Engineer: Which surface of the target, a thioredoxin-like fold domain-containing protein from the Bacteroidota/Chlorobiota group, does this nanobody cover?

The target is: MSSARYIDVYTAGCPLCEDAVATVRRLAAPGQTVTVHDLRDAELADRIASLGIRSVPAVAVDGRLAGCCVDRGVDERALRAAGVGA

The starting nanobody is: QVQLVESGGGLVQAGGSLRLSCAASGYTSSIIMIGWFRQAPGKEREGVAAMEWRDETTLYADSVKGRFTISRDKGKNTVYLQMDSLKPEDTATYYCAALADGYNGRSDIHWGQGTQVTVSS

Backbone model:
Amino acid sequence: MSSARYIDVYTAGCPLCEDAVATVRRLAAPGQTVTVHDLRDAELADRIASLGIRSVPAVAVDGRLAGCCVDRGVDERALRAAGVGA
Amino acid sequence: QVQLVESGGGLVQAGGSLRLSCAASGYTSSIIMIGWFRQAPGKEREGVAAMEWRDETTLYADSVKGRFTISRDKGKNTVYLQMDSLKPEDTATYYCAALADGYNGRSDIHWGQGTQVTVSS
């Protein structure tokens, strides 16, 4: 029954980033906290937390990067497989 | 593509100063933000200073405020980190990194290869 609780979305305001934020917010379950980190505006600490990220948008579920967002847009199947909405 | 090359690292005594350079080349008009990170042996990489590319607004880690200054030479696409009042705990490999727009609606983070700074007591 216990599932993912924290979903972090890393963005720079790009078009695909906007899609990722919207998709994650739509899919997230009521018990899941979605935090959006805009690297253009974020505190330096949040930018450090993104060190393992090679590009944005990126989504992490309980600290692990989901494979949602690598090529041709936001992959809802990958987000669900990572625990978004469960 | 954006390429970043750091230089200016070295050995310096505590209380001394160094100036690091980061030469950006390639598709530099795509850069949104550029900054400096550092990593000491056995520690996680941490942010030091950052600058927005277009308006040059700066951000600093608390540990370096008042001692380090990030600046930019607009004519050469070169970013500097002036490091004053250096302490042994500033010893690290320093990396330049840039957040840049990509072609596919994504943004990418580009890293240099790093330059070593060693501060002896």

Analyst: It covers the target's A12 to L16 region, the loop and helix from R40 to L51, and loops around R54 to P57 and C69. The binder's CDR3 forms backbone hydrogen bonds with L16, R54 and V56, while CDR1 meets R40. Numbering is sequential along each chain, with no antibody scheme. All structures and binding effects here are predictions, not experimental findings.

Engineer: What does I109H do in the binder's CDR3?

Analyst: It is predicted to impair binding severely. I109 lies against the target's R54 and hydrogen-bonds to it, backbone to backbone. With histidine, the binder cannot be placed reliably, suggesting that a polar ring suits this spot poorly.

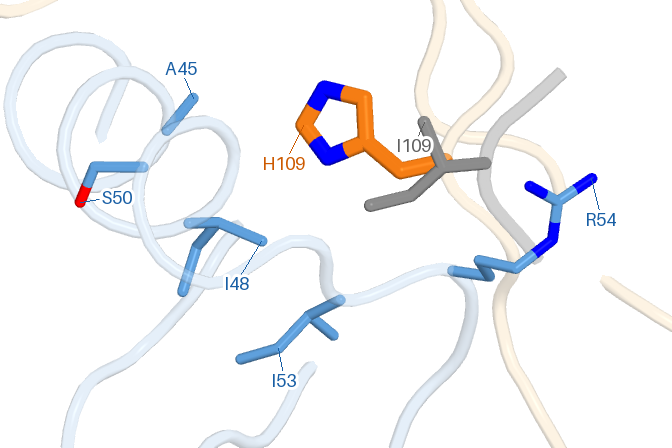
I109H, with the old side chain gray, the new one orange and the target's A45, I48, S50, I53 and R54 blue. Throughout, dashed lines are the polar contacts of just the one model drawn; some don't hold up in repeat predictions, and the text doesn't count them.

Engineer: And G105I, in the same loop?

Analyst: That candidate comes out far behind in the prediction. G105 forms a backbone hydrogen bond with the target's L16, and isoleucine leaves the binding position uncertain. Such a close approach may require glycine's small size or flexibility.

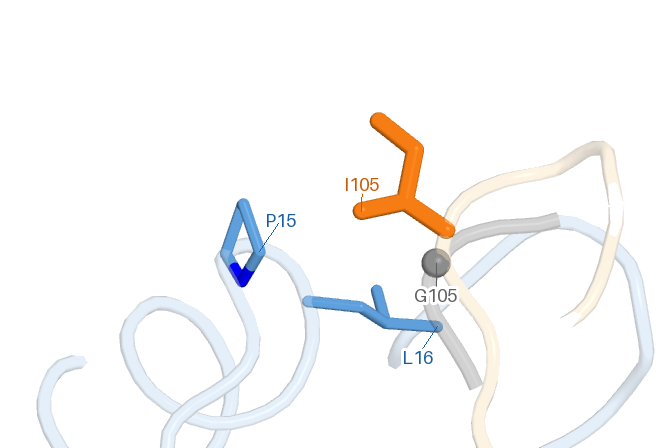
G105I beside the target's P15 and L16.

Engineer: What about D108Y, also in CDR3?

Analyst: Predicted affinity is much higher, and this becomes the working design. Aspartate only grazes the target's R54 and S55, whereas tyrosine rests against S55, probably offering a broader packing surface. The binder's F37 also gains contact with the target's A45.

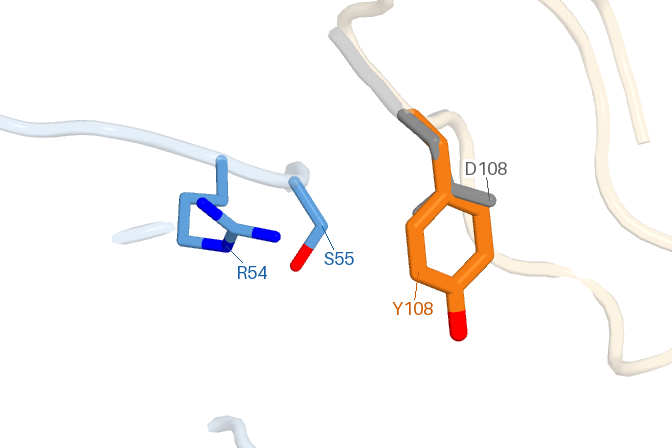
D108Y beside the target's R54 and S55.

Engineer: How does Y103E fare?

Analyst: Predicted affinity is about the same, so Y103 stays. Neither side chain at this CDR3 position touches the target consistently, which may explain the tolerance.

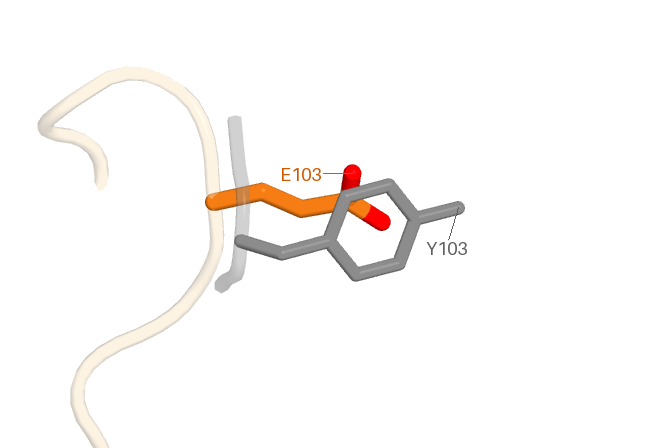
Y103E, with no target residue close enough to draw.

Engineer: What happens with I109L?

Analyst: It is computed to be unfavorable. In the working design, I109 nestles against the target's I48, I53 and R54. Leucine keeps the backbone bond and the other packing but loses I53, so the branching pattern seems to matter alongside hydrophobicity.

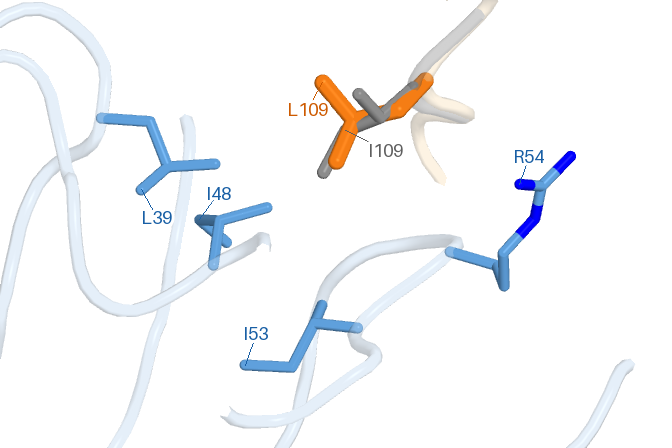
I109L among the target's L39, I48, I53 and R54.

Engineer: And M33I, in CDR1?

Analyst: It is predicted to destabilize the complex greatly. Both residues lie against the target's R40, so the contacts don't explain the drop.

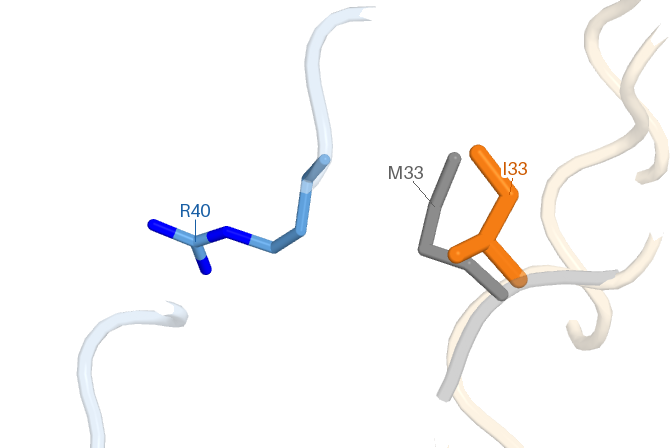
M33I beside the target's R40.

Engineer: What does Y108H do?

Analyst: Predicted affinity is much lower. Histidine still meets the target's S55, but the binder's G47 loses a backbone hydrogen bond to the target's D46. The smaller ring may seat the binder differently.

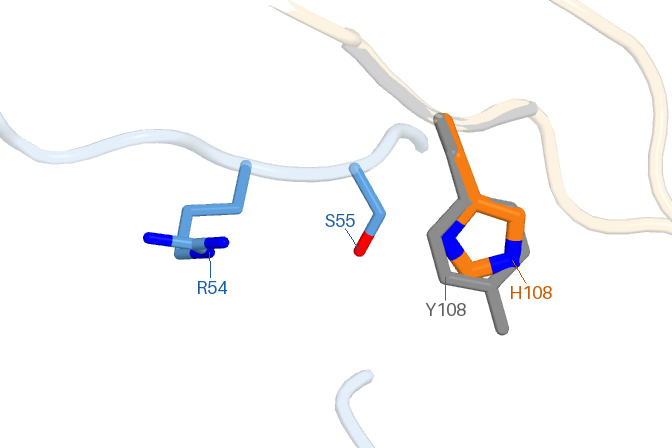
Y108H beside the target's R54 and S55.

Engineer: How about S107A in CDR3?

Analyst: It is predicted to improve binding and joins D108Y in the working design. The backbone bond to the target's V56 persists, while the binder's F37 loses contact with A45. No new contact explains the gain, though a methyl group may suit the nonpolar V56 better than a hydroxyl does.

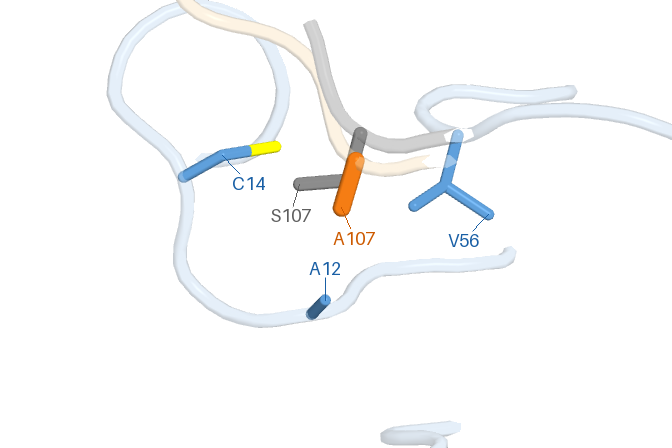
S107A near the target's A12, C14 and V56.

Engineer: What is the effect of M33D?

Analyst: It is computed to be strongly unfavorable. Methionine packs against the target's R40, whereas aspartate only brushes L39 and R40, despite the arginine's opposite charge. Since isoleucine also fares poorly, methionine's long, flexible chain may be what fits.

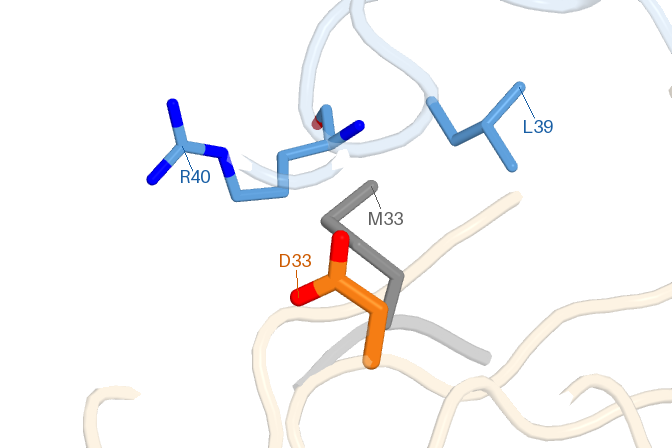
M33D beside the target's L39 and R40.

Engineer: And E52W, in CDR2?

Analyst: It comes out roughly level in the prediction and is not kept. Tryptophan turns a glancing contact with the target's R40 into packing, and the binder's F37 regains A45, but this brings no evident benefit.

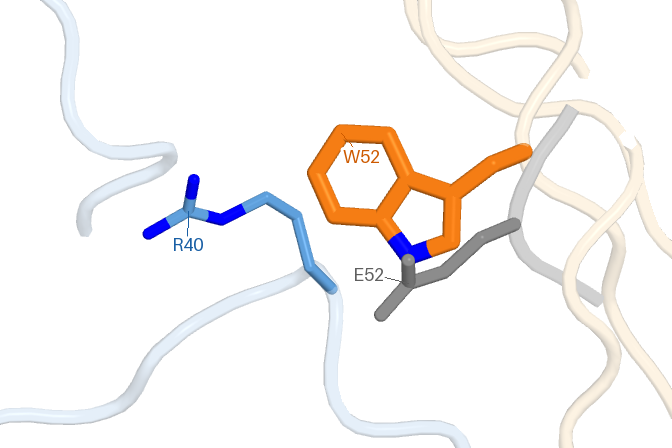
E52W beside the target's R40.

Engineer: What about L59N, also in CDR2?

Analyst: Predicted binding is essentially unchanged, and L59 stays. Leucine rests on the target's A42, while asparagine merely skims D41, A42 and E43. That packing appears to contribute little.

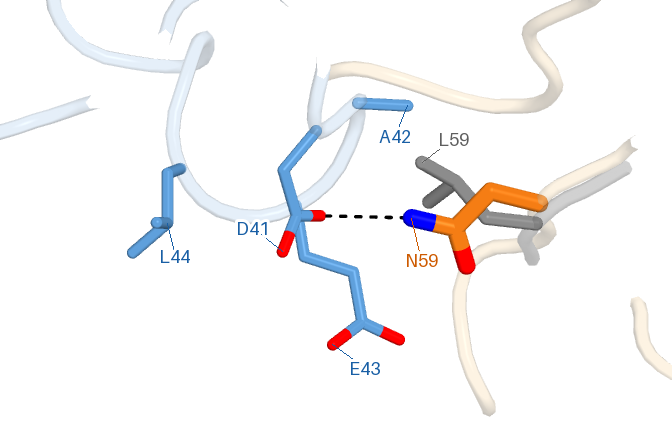
L59N near the target's D41, A42, E43 and L44.

Engineer: How does G105P fare?

Analyst: It is predicted to impair binding heavily. Glycine's backbone bonds to the target's L16, but with proline no reliable arrangement emerges. Like isoleucine, proline adds bulk and restricts the backbone, which supports a need for glycine.

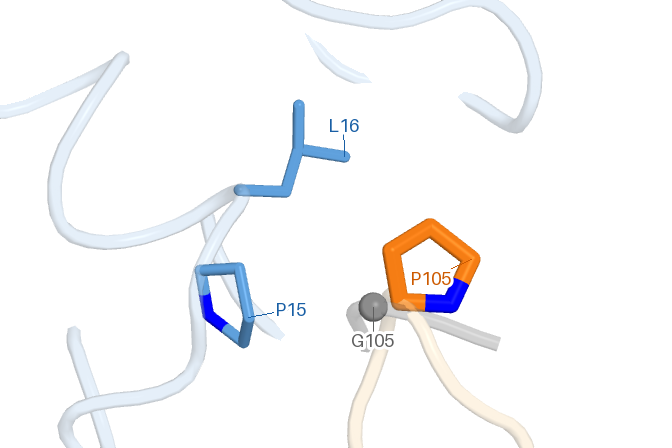
G105P beside the target's P15 and L16.

Engineer: And Y108M?

Analyst: It comes out far behind in the prediction. Methionine still touches the target's S55 and the binder's F37 gains A45, but G105 loses its backbone bond to the target's L16. With aspartate and histidine also trailing, tyrosine's large ring may help hold CDR3 in place.

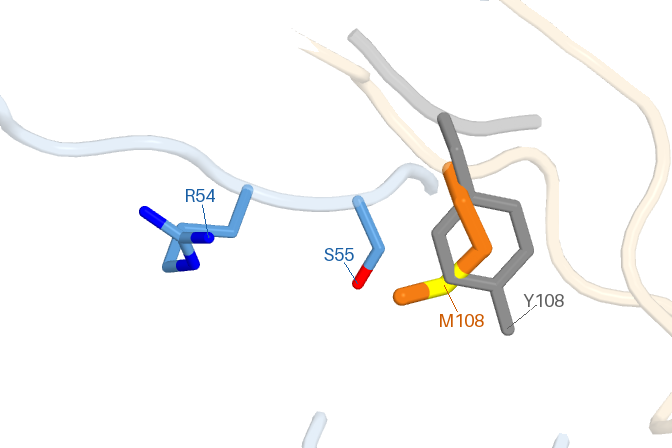
Y108M beside the target's R54 and S55.

Engineer: What does I32L do in CDR1?

Analyst: It is computed to be about neutral, so I32 remains. Isoleucine lies against the target's R40, while leucine has no consistent contact. The binder's M33 and L59 pick up the target's A42 and E43, respectively, perhaps compensating.

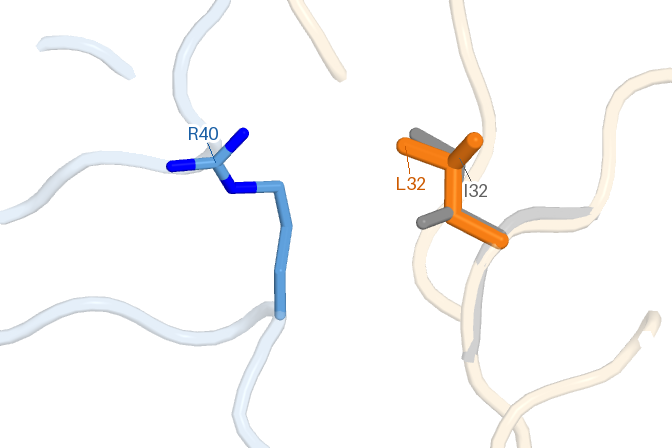
I32L beside the target's R40.

Engineer: What about A107P?

Analyst: It is predicted to destabilize the complex sharply. Alanine's backbone pairs with the target's V56, and with proline the binder's placement is uncertain. Proline lacks the amide hydrogen that serine and alanine share, so it plausibly disrupts that pairing.

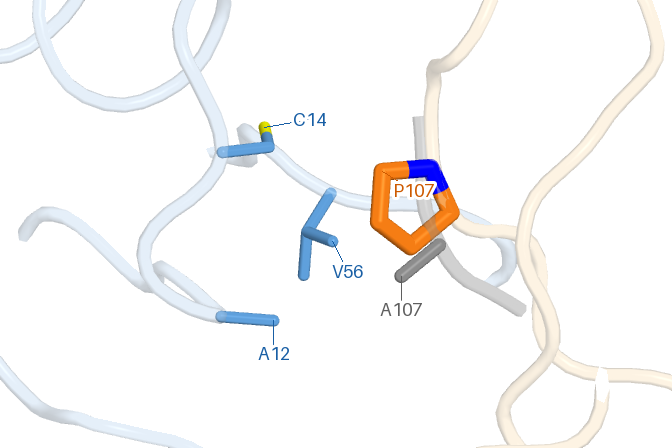
A107P near the target's A12, C14 and V56.

Engineer: And L99Y, in CDR3?

Analyst: Predicted affinity is far lower. Leucine touches both A12 and L39 on the target, but tyrosine retains only L39. A rigid ring probably fits this nonpolar patch less well.

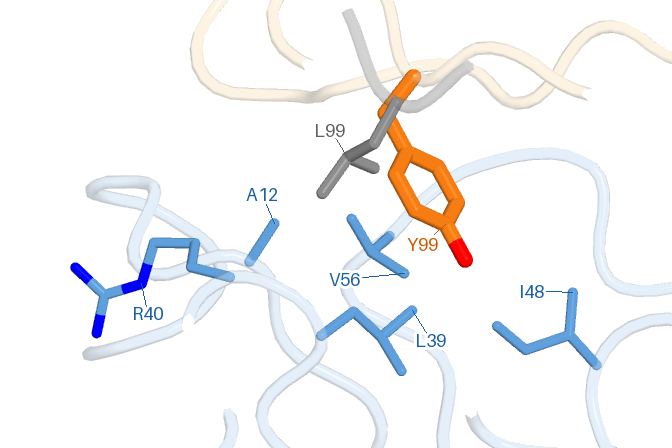
L99Y among the target's A12, L39, R40, I48 and V56.

Engineer: What happens with L59P?

Analyst: It comes out behind in the prediction. Proline keeps leucine's contact with the target's A42, but the binder's E44 now sits near the target's D46, and both are negative. Since asparagine is tolerated, that repulsion or proline's backbone constraint may be responsible.

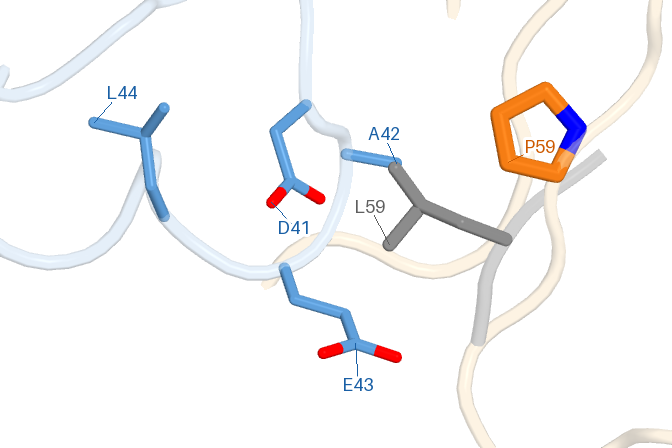
L59P near the target's D41, A42, E43 and L44.

Engineer: Which design is best overall?

Analyst: The one carrying S107A/D108Y, which comes out far ahead of the start in the prediction, with moderate confidence in its interface.

Its sequence is: QVQLVESGGGLVQAGGSLRLSCAASGYTSSIIMIGWFRQAPGKEREGVAAMEWRDETTLYADSVKGRFTISRDKGKNTVYLQMDSLKPEDTATYYCAALADGYNGRAYIHWGQGTQVTVSS

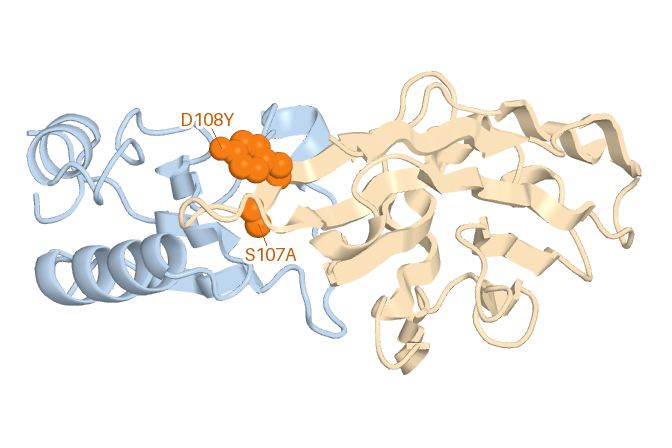
The final complex, with the target pale blue, the binder pale orange and the side chains from S107A/D108Y as orange spheres.

Engineer: So what does this target want from a binder?

Analyst: The predictions favor a CDR3 whose backbone pairs with the target's L16, V56 and R54, through glycine at 105, alanine at 107 and isoleucine at 109. That isoleucine also fits the nonpolar patch of L39, I48 and I53. They favor tyrosine at 108 against the target's S55, leucine at 99 against A12 and L39, and methionine at 33 against R40. The binder's R106 hydrogen-bonds to the target's S55 and the backbones of P57 and C69, though no candidate tests it.

Binder positions 32, 52, 59 and 103 each tolerate a substitution without gain. The predictions argue against proline at 59, 105 or 107, bulk at 105, rings at 99 or 109, smaller side chains at 108, and shorter ones at 33, even an acid facing the target's arginine.